Substitutions in a nanobody designed against a DUF427 domain-containing protein

The target was a DUF427 domain-containing protein from Hyphomicrobiales.

Target sequence: MPEKPVRIPGPDHPITIEANPARVVVTLAGRVIADSRRALTLREASYPPVQYIPRDDVDMSLLETSLHTTYCPYKGQCSYYSIPFGGEGAVNAAWSYEAPYQSVVAIKDHLAFYPDRVDRIAQD

Starting nanobody, numbered sequentially along the chain: EVQLVESGGGLVQAGGSLRLSCVASGISLENIAMAWYRQPPGNERDWVATIIADRTFYADSVKGRFTVSRDNAKNTLYLQMNSLEPEDTATYYCWDNRHYIWGQGTLVTVSS

Co-folded model of the target and the binder:
Amino acid sequence: MPEKPVRIPGPDHPITIEANPARVVVTLAGRVIADSRRALTLREASYPPVQYIPRDDVDMSLLETSLHTTYCPYKGQCSYYSIPFGGEGAVNAAWSYEAPYQSVVAIKDHLAFYPDRVDRIAQD
Amino acid sequence: EVQLVESGGGLVQAGGSLRLSCVASGISLENIAMAWYRQPPGNERDWVATIIADRTFYADSVKGRFTVSRDNAKNTLYLQMNSLEPEDTATYYCWDNRHYIWGQGTLVTVSS
Repeated sequence: MPEKPVRIPGPDHPITIEANPARVVVTLAGRVIADSRRALTLREASYPPVQYIPRDDVDMSLLETSLHTTYCPYKGQCSYYSIPFGGEGAVNAAWSYEAPYQSVVAIKDHLAFYPDRVDRIAQD
Repeated sequence: EVQLVESGGGLVQAGGSLRLSCVASGISLENIAMAWYRQPPGNERDWVATIIADRTFYADSVKGRFTVSRDNAKNTLYLQMNSLEPEDTATYYCWDNRHYIWGQGTLVTVSS
């Protein structure tokens, strides 16, 4: 049976995760989707940094699970959420690795947001 | 220069306890992800536990028996291992996620 590739982060494809003590607030259409002082900043290779927000600091009642999934050989299977009141521009606006691979286990139970599918991801 | 030095390994009977230490120099451990891995004889390294800030994560095989902790004032990572089993026999390494640095390892042998 074919298996999805699994890769371990390293110097050629680093993934680092650090606690972000700043306040991270995600807003859309004047509503607060997430508000956290416990976000994790994930840096992967040359990609822009990503704020992973604990699920407990996200207003999950505003989100809808999506059937869309993707796969990362470093992080595992990725699930998606849409923000219904944001319309088409907020389809699949957030993602989560609900069973992340061991090297990135810290992002379990966290959500991240696409900056272009919400109004603002503010940090203080 | 960043260095990680593990200590606290040794021979222990099944059911016993050990506390491993990993002293870091050249970095602050406070906000970075730190982990314990172990390498059983003749096998690959296996993840054991991770700590970042005040949050901890454990492999299923050690959950409830092992506790990872950090003392930021001493720049030291700990692994408290209770209810040890022969399957826990391995060289234990601490690992620095930010710099991708391993320590030299400390051997734990659990006899039945």

All structures and effects on binding reported here were computed, not measured.

The first round introduced F57H in CDR2 of the binder, where Phe57 had rested against Val105 and Ala106 in a target helix. Predicted binding improved greatly, and the variant became the working design. His57 kept the same partners, while binder Arg55 lost its packing against target Leu40. A smaller, more polar ring may have suited the site, although the contacts did not explain the gain.

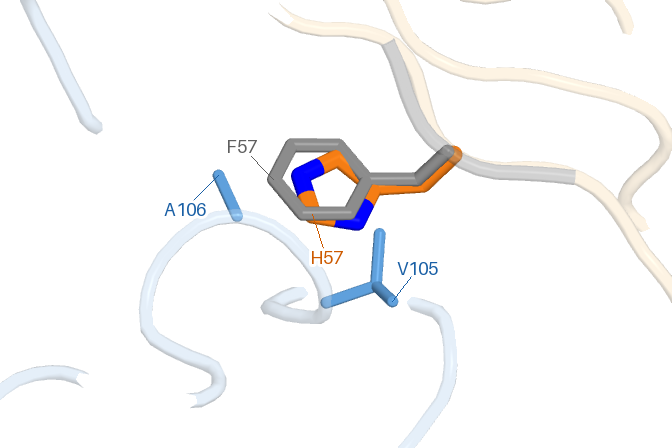
F57H beside target Val105 and Ala106, with the old side chain in gray, the new one in orange and target residues in blue. Only one of the repeated predictions is pictured each time, with dashes for its possible hydrogen bonds; the description keeps to bonds found in a majority of the models.

Round 2 combined N31F in CDR1 with N97R in CDR3. Binder Asn31 had packed against target Ala19 and shared a backbone hydrogen bond with it, while Asn97 had touched target Thr16 and hydrogen-bonded to the backbone of Ile15 and Ile17. The pair sharply lowered predicted affinity and was discarded. No reliable binding arrangement was found. Arginine was probably too long to reproduce the asparagine's bonds to the target strand, but the substitutions were not tested separately.

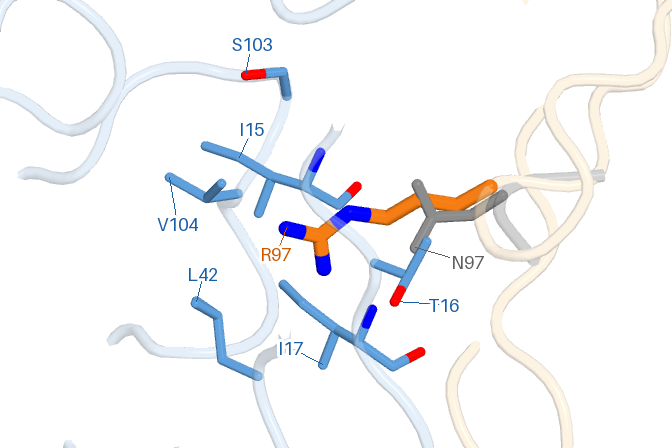
N97R, overlaid on the earlier design's pose, near target Ile15, Thr16 and Ile17.

Round 3 tested H57V, replacing the histidine that lay against target Val105 and Ala106. The variant's computed affinity came out far behind that of the working design, and His57 was retained. The complex could not be modelled with confidence. Valine branches close to the backbone and may have fitted poorly against the helix.

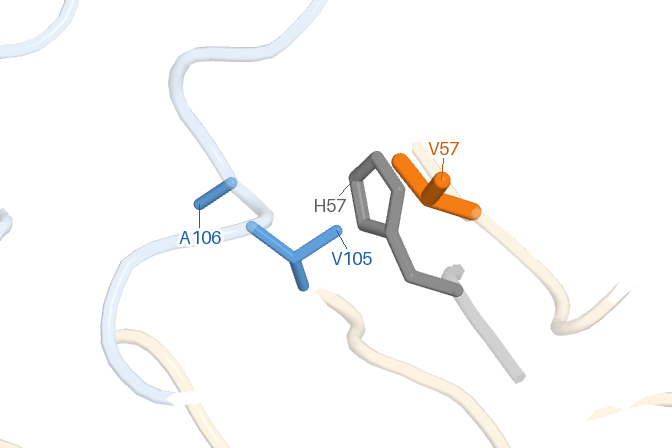
H57V with target Val105 and Ala106.

In round 4, Y100F removed the hydroxyl from a CDR3 tyrosine that had packed against target Pro9, Gly10, Pro14 and Ile15 and hydrogen-bonded to the Ile15 backbone. The target was predicted to be bound much worse, so the tyrosine stayed. Phe100 still met Pro9, Gly10 and Pro14 but lost both the bond and the packing with Ile15, while binder Arg55 regained contact with target Leu40. The hydroxyl probably anchored the ring beside this proline-rich loop.

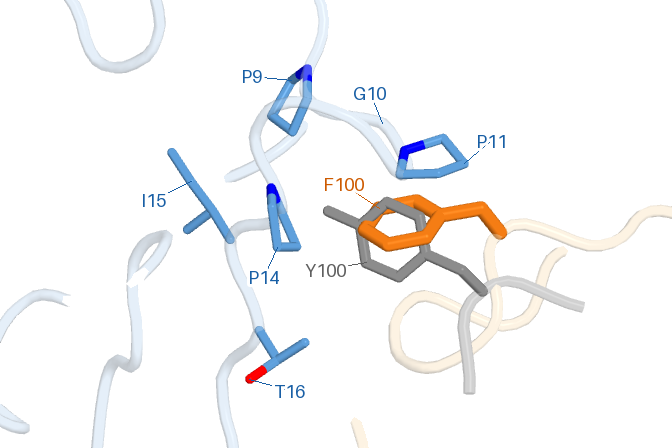
Y100F among target Pro9, Gly10, Pro14 and Ile15.

Round 5 paired N97T with R98E in CDR3. Binder Asn97 had bonded to the backbone of target Ile15 and Ile17, and Arg98 had formed a salt bridge with target Glu18. Modelled binding deteriorated severely, and neither substitution was kept. The variant had no dependable pose. Glutamate would have faced a like charge and threonine lacks the asparagine amide, so either could have contributed.

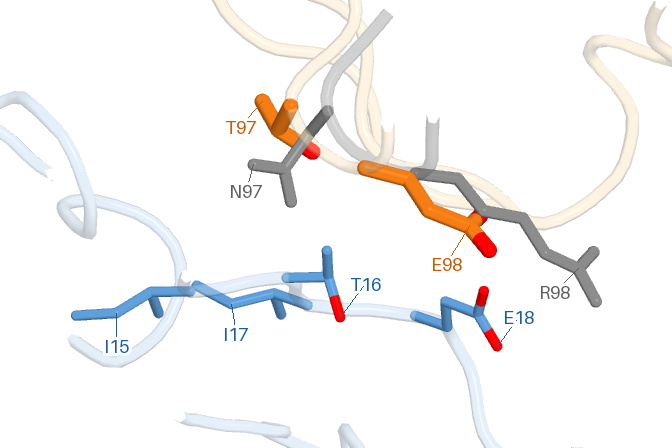
N97T and R98E along target Ile15, Thr16, Ile17 and Glu18.

Round 6 introduced N31L, at the CDR1 residue that packed against target Ala19 and paired with its backbone. This raised predicted affinity, and the variant became the working design. Leu31 preserved both interactions, and neighboring Ile32 gained packing against target Glu18. Because the hydrogen bond used only backbone atoms, the side chain was presumably free to become a better nonpolar partner for the alanine.

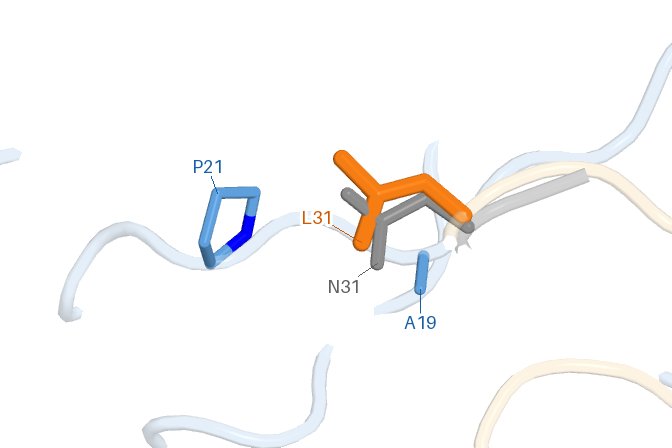
N31L beside target Ala19 and Pro21.

Round 7 combined I52D, N97S and Y100R. In CDR2, Ile52 had packed against target Ile17, Glu18, Ala19 and Leu40, while binder Asn97 and Tyr100 had hydrogen-bonded to the target backbone around Ile15. In predicted affinity the variant fell far behind the working design, and it was dropped. No trustworthy complex emerged. A charge in a largely nonpolar site and disruption of the CDR3 bonds were both plausible causes.

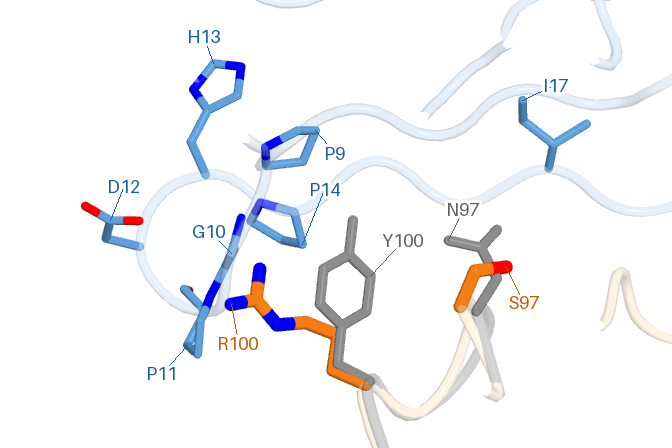
Y100R and N97S, overlaid on the earlier design's pose, near target Pro9, Gly10, Pro14 and Ile17.

Round 8 tested I32Y in CDR1, where the isoleucine had leaned against target Glu18. The variant was expected to bind much worse than the working design and was not adopted. Tyr32 still touched Glu18, but binder Leu31 and Ile52 lost their packing against target Ala19, and binder Tyr100 lost its packing against Ile15. The bulky ring may have nudged the binder away from the strand.

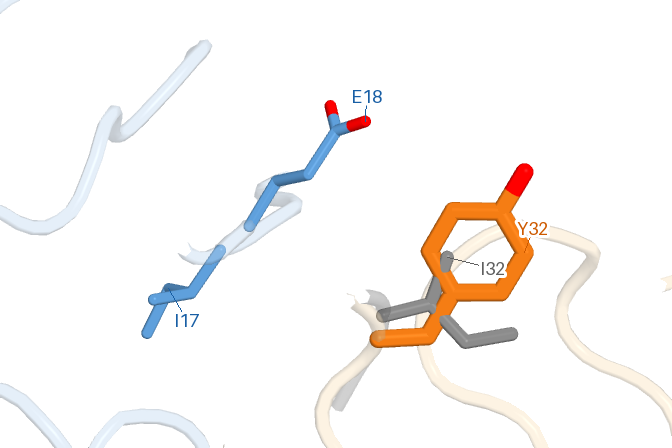
I32Y next to target Ile17 and Glu18.

Round 9 joined L31R with R55N. Binder Leu31 had contacted target Ala19. In CDR2, Arg55 had hydrogen-bonded to target His110 and the backbone of Arg38, close to the latter's positive charge. Computed binding deteriorated greatly, and the pair was rejected. Arg31 kept the Ala19 interactions and reached target Pro21, but Asn55 made no lasting contact, and binder Ile52 no longer packed against Ala19. The cost could not be assigned to either substitution alone.

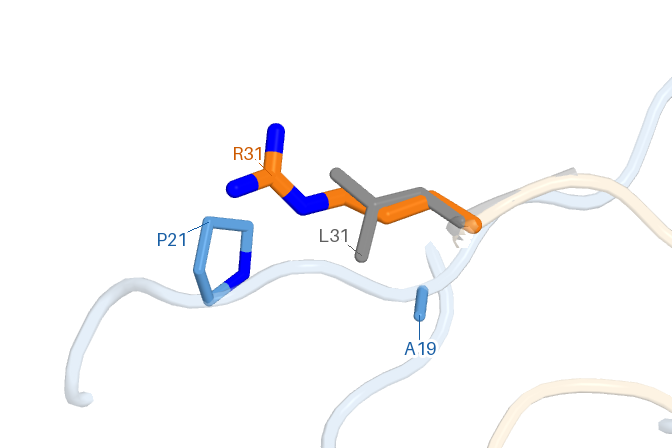
L31R with target Ala19 and Pro21.

In round 10, I52W replaced the isoleucine seated among target Ile17, Glu18, Ala19 and Leu40. It lowered predicted affinity by a wide margin and was not carried forward. The binder could not be placed reliably, probably because tryptophan was too large for this space.

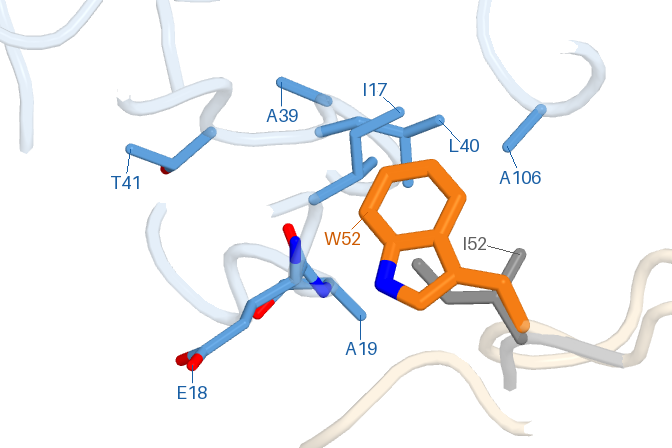
I52W, overlaid on the earlier design's pose, among target Ile17, Glu18, Ala19 and Leu40.

Round 11 combined I32K, T50D and R55V. Binder Ile32 had touched target Glu18, Thr50 in CDR2 had packed against target Val105, and Arg55 had bonded to target Arg38 and His110. The variant's modelled affinity came out far behind, leaving the working design unchanged. Its position on the target was uncertain. Aspartate against the nonpolar Val105 was one likely liability, although its effect was not isolated.

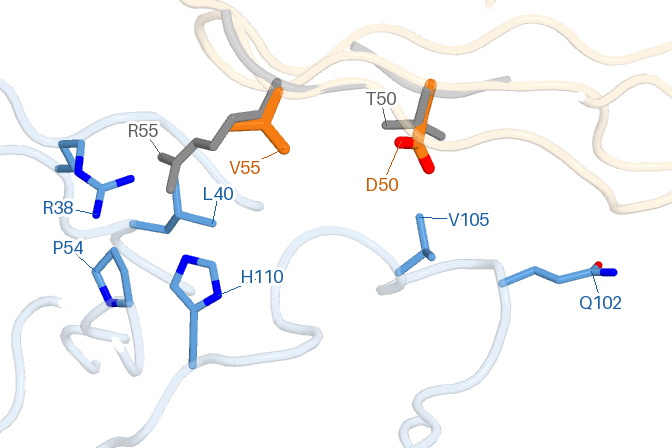
R55V and T50D, overlaid on the earlier design's pose, near target Arg38, Leu40, Val105 and His110.

Round 12 introduced I52V, R55N and H57N, all in CDR2. Binder Ile52 had packed against target Ile17, Glu18, Ala19 and Leu40, Arg55 had bonded to target Arg38 and His110, and His57 had met target Val105 and Ala106. The target was predicted to be bound better, and this variant became the working design. Val52 kept its predecessor's contacts except Ile17, Asn55 only grazed Ala106 and His110, and Asn57 packed against Val105. Relief of repulsion from Arg38 may have helped, but R55N had also been part of the unfavorable pair in round 9, and no single substitution could be credited.

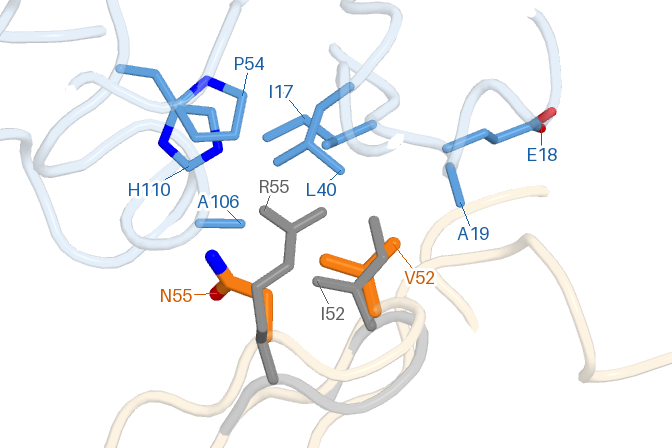
I52V and R55N with target Ile17, Glu18, Ala19, Leu40, Ala106 and His110.

Round 13 paired A33L in CDR1 with H99N in CDR3. Binder Ala33 had shared a backbone hydrogen bond with target Ile17, whereas His99 had made no persistent contact. Predicted binding improved, and both substitutions entered the working design. Leu33 kept the bond and added packing against Ile17, while Asn99 remained without a stable partner. Elsewhere, framework Tyr37 gained a hydrogen bond to target Gln102, and binder Thr50 lost contact with target Val105. The added nonpolar packing was a plausible source of the gain, though A33L was not tested alone.

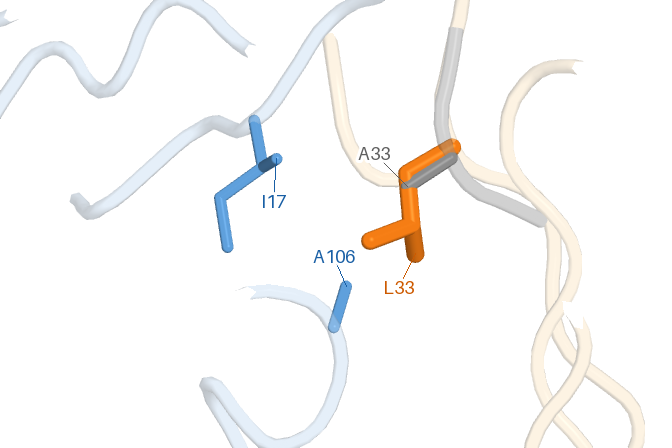
A33L near target Ile17 and Ala106.

Round 14 tested R98K at the binder's salt bridge to target Glu18. Predicted affinity stayed about the same, and the working design kept Arg98. Lys98 preserved the bridge, while binder Tyr100 lost its packing against target Pro9. Either positive side chain appeared able to serve the glutamate.

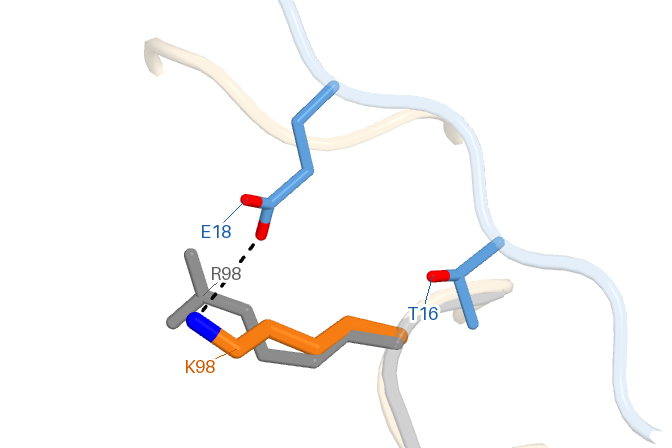
R98K beside target Thr16 and Glu18.

Round 15 combined I32P, N57T and R98Y. Binder Ile32 had by then only brushed target Ile17 and Glu18, Asn57 had packed against target Val105, and Arg98 had paired with Glu18. The variant trailed the working design by far in computed affinity and was set aside. No convincing pose was obtained. Proline could have distorted the backbone between the strand-pairing residues 31 and 33, threonine branches like the valine tried earlier at 57, and tyrosine cannot form the salt bridge.

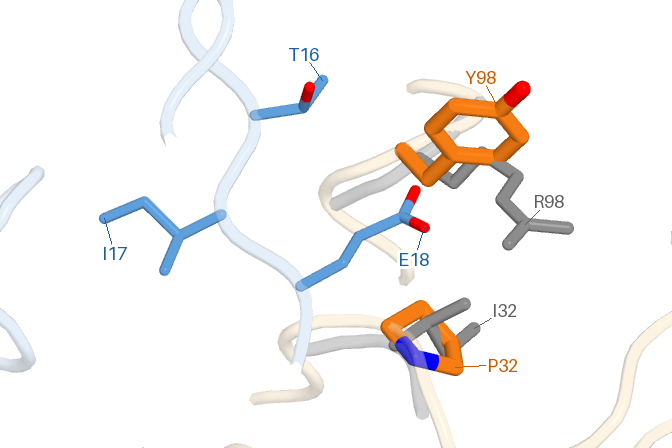
R98Y and I32P, overlaid on the earlier design's pose, near target Thr16, Ile17 and Glu18.

Round 16 paired V52S with R98K. Binder Val52 had packed against target Glu18, Ala19 and Leu40, and Arg98 had bridged to Glu18. The target was expected to be bound much worse, and the pair was discarded. The modelled complex was unreliable. Since R98K alone had made little difference, the likelier cause was serine, too small and polar to replace the valine's packing.

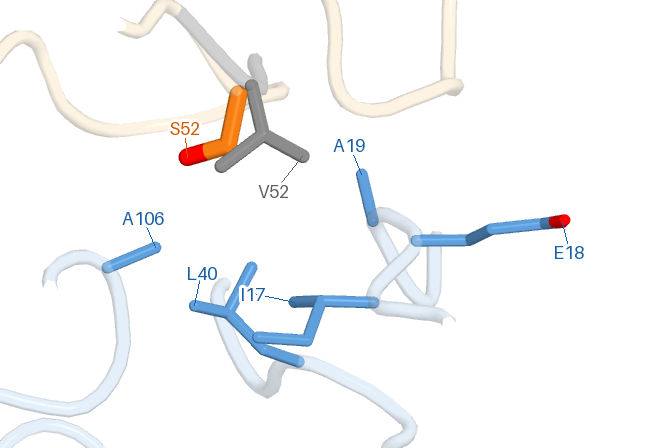
V52S, overlaid on the earlier design's pose, with target Glu18, Ala19 and Leu40.

Round 17 tested V52F at the same site against target Glu18, Ala19 and Leu40. Predicted binding deteriorated sharply, and Val52 was retained. No well-defined complex was obtained. As with tryptophan, the aromatic ring probably exceeded the available room.

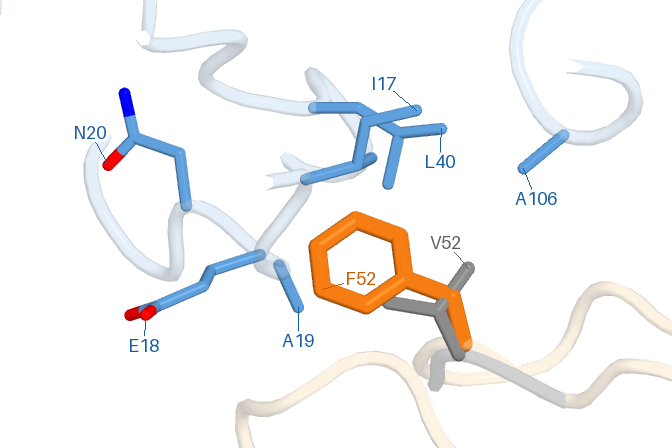
V52F, overlaid on the earlier design's pose, among target Ile17, Glu18, Ala19 and Leu40.

The best design was the one from round 13, which differed from the start by N31L, A33L, I52V, R55N, F57N and H99N. Its interface was modelled with confidence, and its predicted binding was far better than that of the starting nanobody.

Final sequence: EVQLVESGGGLVQAGGSLRLSCVASGISLELILMAWYRQPPGNERDWVATIVADNTNYADSVKGRFTVSRDNAKNTLYLQMNSLEPEDTATYYCWDNRNYIWGQGTLVTVSS

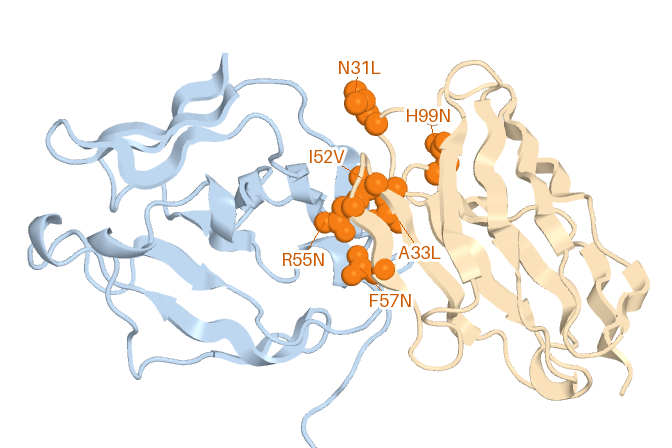
The final complex, with the target in pale blue, the binder in pale orange and side chains that differ from the start as orange spheres.

Overall, the predictions favored a binder that hydrogen-bonded along the backbone of the target strand from Ile15 to Ala19. Binder positions 31 and 33 did so through their own backbones, with leucine side chains packing against target Ala19 and Pro21, and against Ile17, respectively. In CDR3, the favored residues were Asn97, bonding to the backbone of target Ile15 and Ile17, an arginine or lysine at 98 opposite target Glu18, and Tyr100 with its hydroxyl intact. Position 52 called for a compact aliphatic residue, valine or isoleucine, against target Ala19 and Leu40. Around the target helix, histidine or asparagine at binder position 57 met Val105, supported by framework Trp47 on Gln102 and Val105, Tyr37 bonding to Gln102, and Asn55 bonding to the Ala106 backbone in the final model.

The predictions disfavored aromatic residues at binder position 52, tyrosine at 32, valine at 57 and phenylalanine at 100. They also argued against polar residues at 52, replacement of Asn97 and loss of the positive charge at 98, although those changes were seen only in combination with others.